Student: Which surface of the target does this binder cover?

Tutor: A mostly helical patch on a MAE-28990/MAE-18760-like HEPN domain-containing protein from Pseudomonadota. It takes in a helix near the C-terminus, the beginning of the chain and a neighbouring loop. The binder is a nanobody of 125 residues.

Student: Here is the target sequence: MRFTSELMLATRELARVRADIAHADTAVISPSSPVQERGAAVRASAYVWLAALLERIIRDSLQATLREITQLAVPVRDLRFSLFSLLCDAEFASIADRSRSSSWEQKIAMFLRTAEAKPALLAENILPLDGRTIRGEHLDTIWLVLGLNAPSVPSPLHRIALKDLADGRNEIAHGHIDPVTFGRSKATNDMLGIAKRVDEVILHLLGSLDAYVDEKQYTR

And the starting nanobody: DVQLVESGGGLVQPGGSLRLSCAASGFTFSTYSMGWFRQAPGKEREFIGAIRWEGGYTYYADSEQGRFTISRDNSKNTLYLQMNSLRPEDTAVYYCAKARSLFFVYFYDGGYNYWGQGTLVTVSS

How should I read the results?

Tutor: Structures and outcomes alike are computed rather than measured, with each substitution's effect inferred from a prediction of the interface. Numbering runs sequentially along each chain and follows no antibody scheme.

Student: Is serine in place of Gly110, in the binder's CDR3 loop, predicted to reduce binding?

Tutor: Yes, it reduces predicted binding, so the starting design stays. Gly110 has no consistent contact with the target, and the serine variant cannot be placed reliably. The loop may need glycine's backbone freedom, but the contacts don't explain the loss.

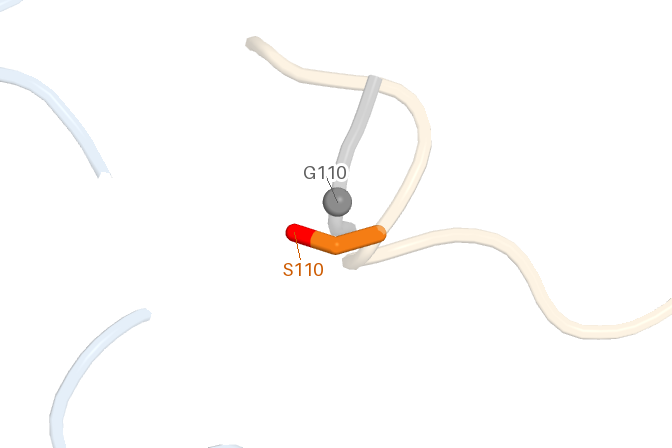
Serine in place of binder Gly110, with no target residue near enough to draw; close-ups show old side chains in gray, new ones in orange and target residues in blue. The close-ups each come from a single predicted structure, whose polar contacts are dashed; the text counts only contacts that most of the models share.

Student: Does leucine in place of Phe107, also in CDR3, undermine what the design already does well?

Tutor: Yes, it is predicted to undermine binding. Phe107 rests against the target's loop residue Pro154 and helix residues Glu200 and His204. With leucine, the binding arrangement becomes uncertain. Leucine is still hydrophobic, so the ring's broad, flat shape may be what suits this spot.

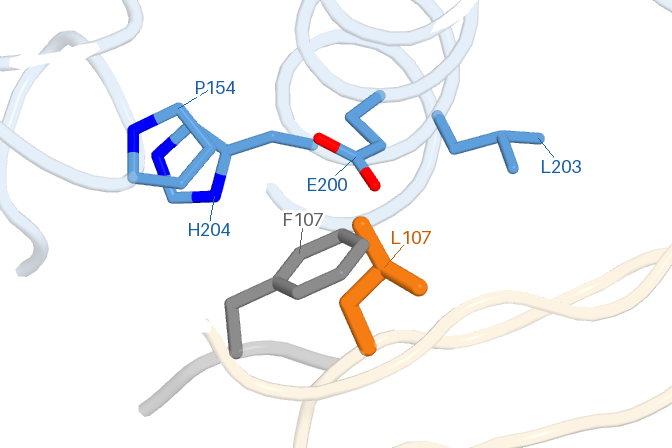
Leucine in place of binder Phe107, with target Pro154, Glu200, Leu203 and His204.

Student: Is the variant with glutamine in place of Phe107 predicted to bind more strongly?

Tutor: No, it appears to bind more weakly. Its placement is too doubtful to assign new contacts. A flexible, polar amide is probably a poor substitute for a ring lying against the target's proline and histidine.

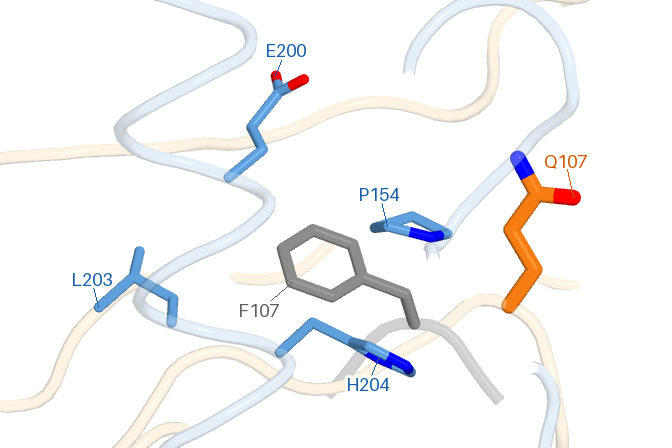
Glutamine in place of binder Phe107, with target Pro154, Glu200, Leu203 and His204.

Student: Would tyrosine in place of Phe107 be expected to raise or lower binding?

Tutor: Lower it, most likely, so phenylalanine stays. Again no dependable arrangement emerges. Tyrosine keeps the ring and adds a hydroxyl, which needs room and a hydrogen-bond partner. Together, these substitutions suggest that the site prefers a ring with no polar group.

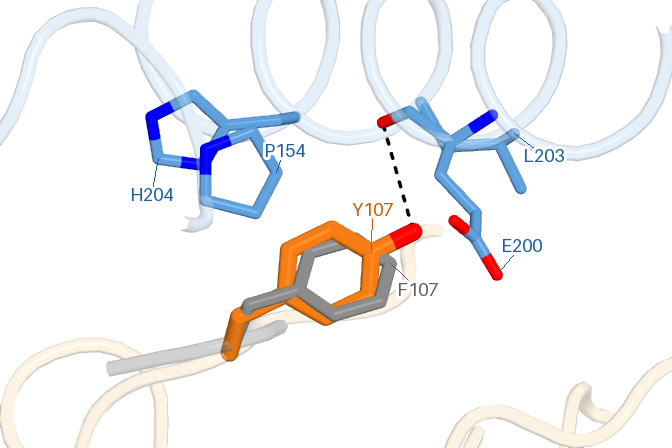
Tyrosine in place of binder Phe107, with target Pro154, Glu200, Leu203 and His204.

Student: Give a verdict on asparagine in place of Phe104 in CDR3: tighter, looser or the same?

Tutor: Looser, by prediction. Phe104 lies against target Leu7, Leu206, Gly207 and Asp210, whereas the asparagine variant has no trustworthy placement. A glycine in a helix leaves space for a ring to come close, and a short polar side chain probably cannot cover that space and the nearby leucines.

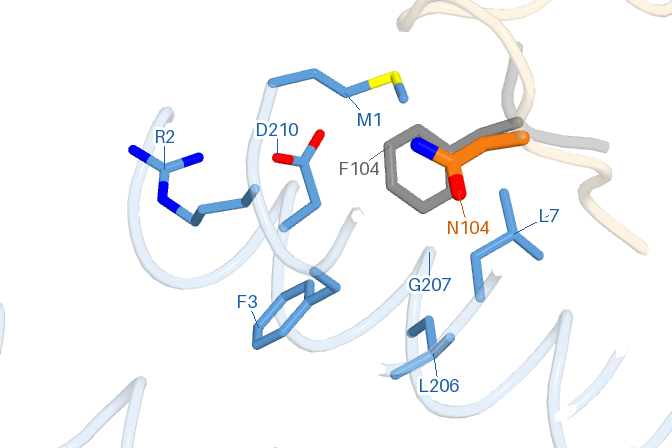
Asparagine in place of binder Phe104, with target residues including Leu7, Leu206, Gly207 and Asp210.

Student: Does glycine in place of its neighbour Phe103 enhance binding?

Tutor: Yes, it enhances predicted binding, and this becomes the best design so far. Phe103 leaned on target Met1, while glycine only grazes Met1 and Leu7. Meanwhile, binder Phe107 gains contact with target Leu203. Removing the bulky ring may let CDR3 settle better against the helix.

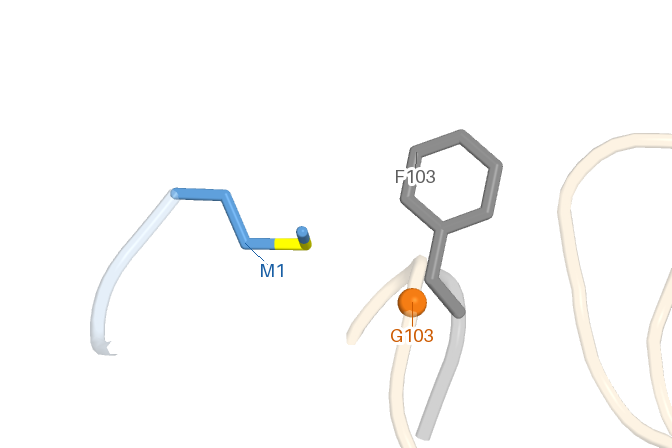
Glycine in place of binder Phe103, with target Met1.

Student: With Gly103 carried forward, does proline in place of Phe104 reduce binding?

Tutor: Yes, predicted binding falls sharply. In the best design so far, Phe104 contacts target Met1, Phe3, Leu206, Gly207 and Asp210, bridging the beginning of the chain and the helix. The proline variant cannot be positioned with confidence. As with asparagine, losing the ring is a likely cause, and proline's restricted backbone may also distort the loop.

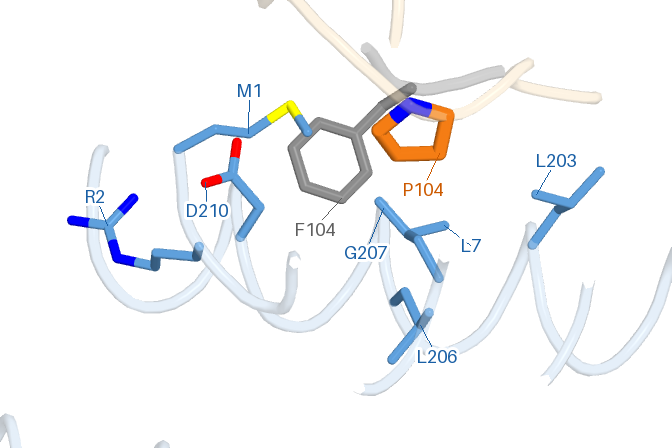
Proline in place of binder Phe104, laid onto the earlier design's pose, with target residues including Met1, Leu206, Gly207 and Asp210.

Student: Does asparagine in place of the binder's Gly103 undermine the best design so far?

Tutor: No, it keeps pace in the predictions, though without a gain glycine stays. Asparagine brushes target Met1 and Leu7 just as glycine does, and binder Phe104 loses its Met1 contact at no evident cost. So glycine's special flexibility seems unnecessary here.

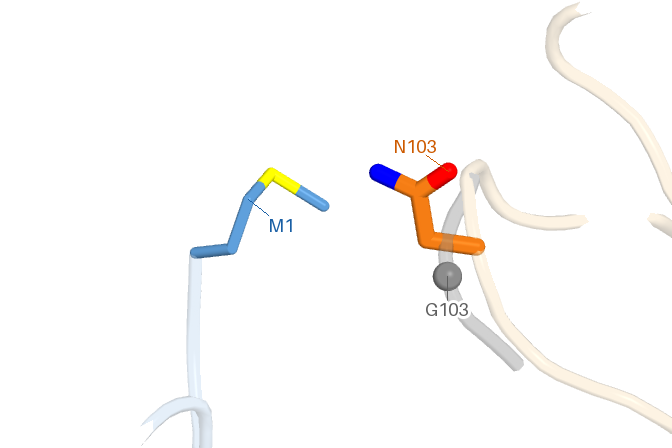
Asparagine in place of binder Gly103, with target Met1.

Student: Is the variant with glutamine in place of Tyr57, in CDR2, predicted to bind more strongly?

Tutor: No, it appears comparable, and tyrosine stays. Tyrosine just reaches target Arg18, while glutamine just reaches target Asp199. Trading one marginal contact for another seems to matter little.

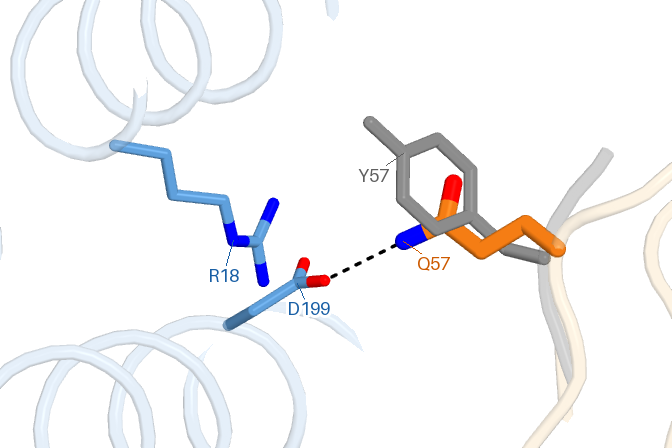
Glutamine in place of binder Tyr57, with target Arg18 and Asp199.

Student: Relative to the best design so far, would tyrosine in place of Gly103 be expected to raise or lower binding?

Tutor: Lower it, most likely. Where glycine skims target Met1 and Leu7, tyrosine presses on Met1, as the original phenylalanine did. Both rings fare worse than glycine, while asparagine matches it, which suggests that bulk is the problem. A closer contact need not make a better interface.

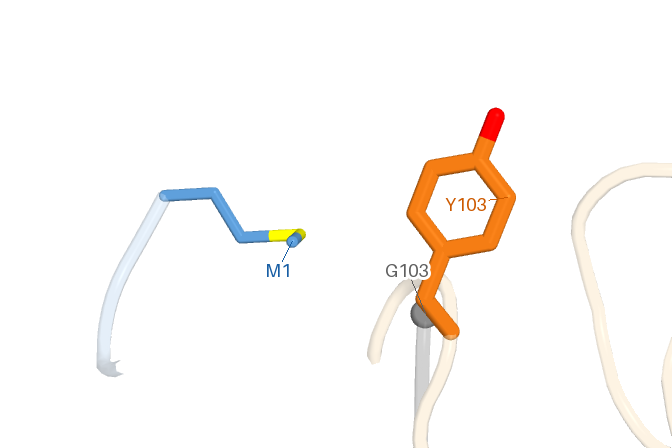
Tyrosine in place of binder Gly103, with target Met1.

Student: What is the verdict on tryptophan in place of Tyr59 in CDR2: tighter, looser or the same?

Tutor: Looser, as modelled. Either ring sits against target Glu200 and Leu203, but with tryptophan the binder's framework residue Asp62 loses its hydrogen bond to target Ser155. The larger ring may nudge that part of the binder out of position.

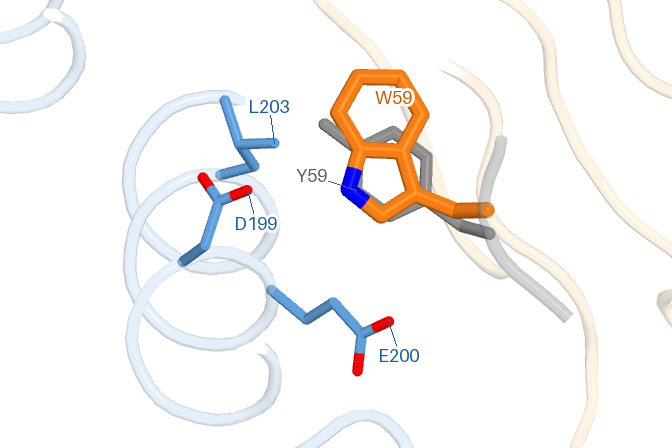
Tryptophan in place of binder Tyr59, with target Asp199, Glu200 and Leu203.

Student: Does lysine in place of Leu102, in CDR3, enhance binding?

Tutor: Yes, it enhances computed binding, so Lys102 joins Gly103 in the best design so far. Both leucine and lysine make only glancing contact with target Met1, so the contacts don't account for the gain. A charged side chain may simply suit a position that is probably exposed to water.

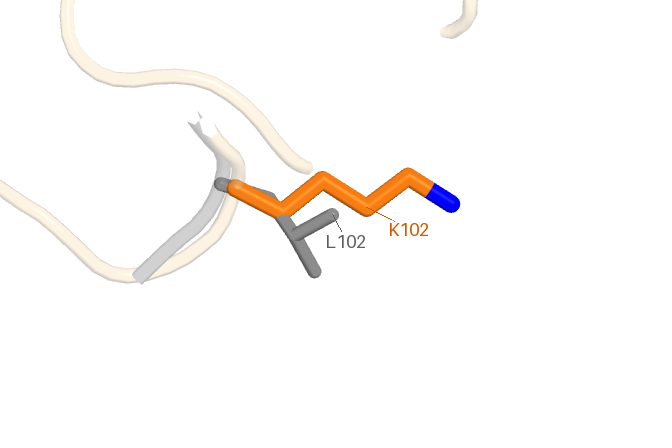
Lysine in place of binder Leu102, with no target residue near enough to draw.

Student: On that background, does glycine in place of Tyr106, in CDR3, reduce binding?

Tutor: Yes, it is predicted to reduce it, so tyrosine stays this round. Tyr106 lies against target Gly207, whereas glycine keeps no stable contact. The likely cost is giving up that packing with nothing to replace it.

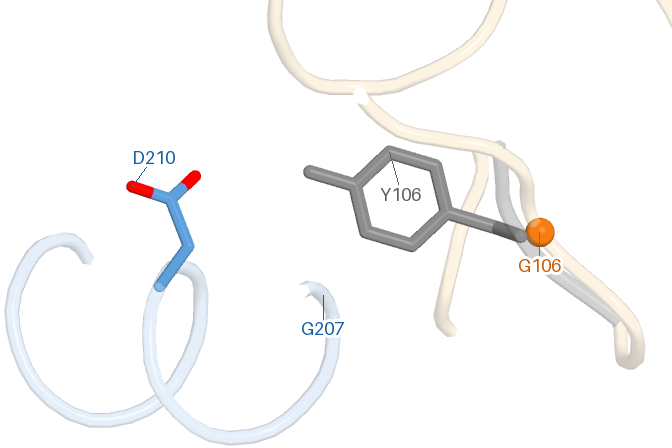
Glycine in place of binder Tyr106, with target Gly207 and Asp210.

Student: Does aspartate in place of Tyr106 undermine what the best design so far does well?

Tutor: No, it builds on it, with a large predicted gain, and is carried forward. Tyrosine's contact with target Gly207 gives way to a hydrogen bond and packing with target His204. A short carboxylate is a good partner for a histidine ring, which could explain why aspartate helps where glycine does not.

The wider interface shifts too. Binder Arg52 now meets target Leu7, binder Tyr57 meets target Thr11, and binder Tyr60 forms a backbone hydrogen bond with target Lys196. In exchange, binder Asp62 leaves target Leu157, binder Ser101 loses its hydrogen bond to target Asp210, and binder Phe107 comes off His204. The gain may reflect this whole rearrangement.

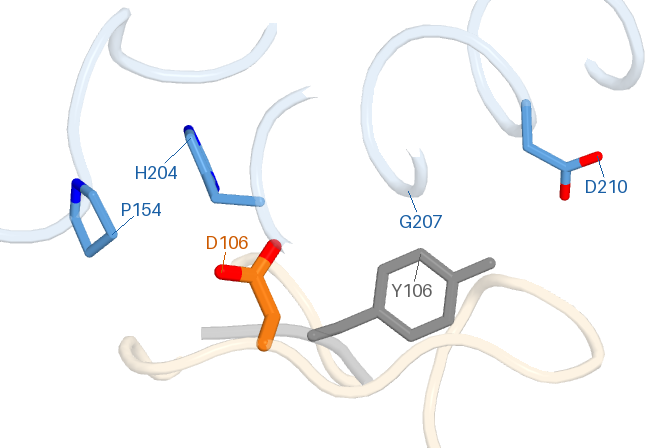
Aspartate in place of binder Tyr106, with target Pro154, His204, Gly207 and Asp210.

Student: Is the variant with tryptophan in place of Tyr57, in CDR2, predicted to bind more strongly?

Tutor: No, it appears comparable, so tyrosine remains. Both rings rest on target Thr11, and the larger one brings no apparent benefit.

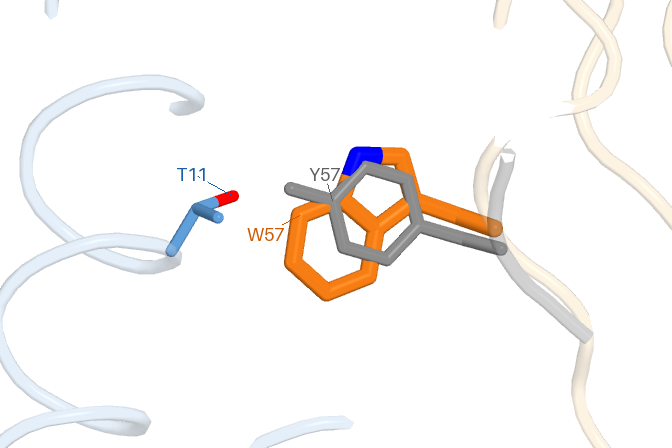
Tryptophan in place of binder Tyr57, with target Thr11.

Student: Which design comes out best overall?

Tutor: The one with lysine in place of Leu102, glycine in place of Phe103 and aspartate in place of Tyr106. Its predicted binding is far better than the starting design's, and its interface is modelled with confidence.

Its sequence is: DVQLVESGGGLVQPGGSLRLSCAASGFTFSTYSMGWFRQAPGKEREFIGAIRWEGGYTYYADSEQGRFTISRDNSKNTLYLQMNSLRPEDTAVYYCAKARSKGFVDFYDGGYNYWGQGTLVTVSS

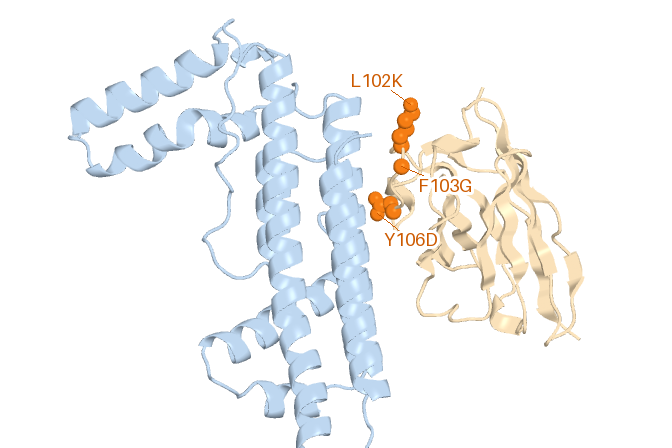
The whole final complex, with the target in pale blue, the binder in pale orange and side chains that differ from the start as orange spheres.

Student: So what does this target want from a binder?

Tutor: The predictions favor a CDR3 that lays two phenylalanines against the helix near the target's C-terminus. Binder Phe104 covers target Leu206, Gly207 and Asp210 and reaches Met1 and Phe3, while binder Phe107 covers target Glu200 and Leu203 and reaches Pro154. Between them, they favor aspartate at binder position 106, hydrogen-bonded to target His204.

Around that core, binder Tyr59 rests on target Leu203, and binder Tyr108 on target Pro151 and His204. Salt bridges link binder Asp62 to target Lys196 and Arg197, and binder Arg100 to target Glu215, although no round tests those bridges or Tyr108.

Elsewhere in the binder, the predictions favor lysine over leucine at 102, a small residue at 103 and glycine over serine at 110, while 57 tolerates glutamine or tryptophan in the backgrounds tried. They weigh against replacing either core phenylalanine, putting a bulky ring at 103, enlarging Tyr59 to tryptophan or leaving 106 without a side chain.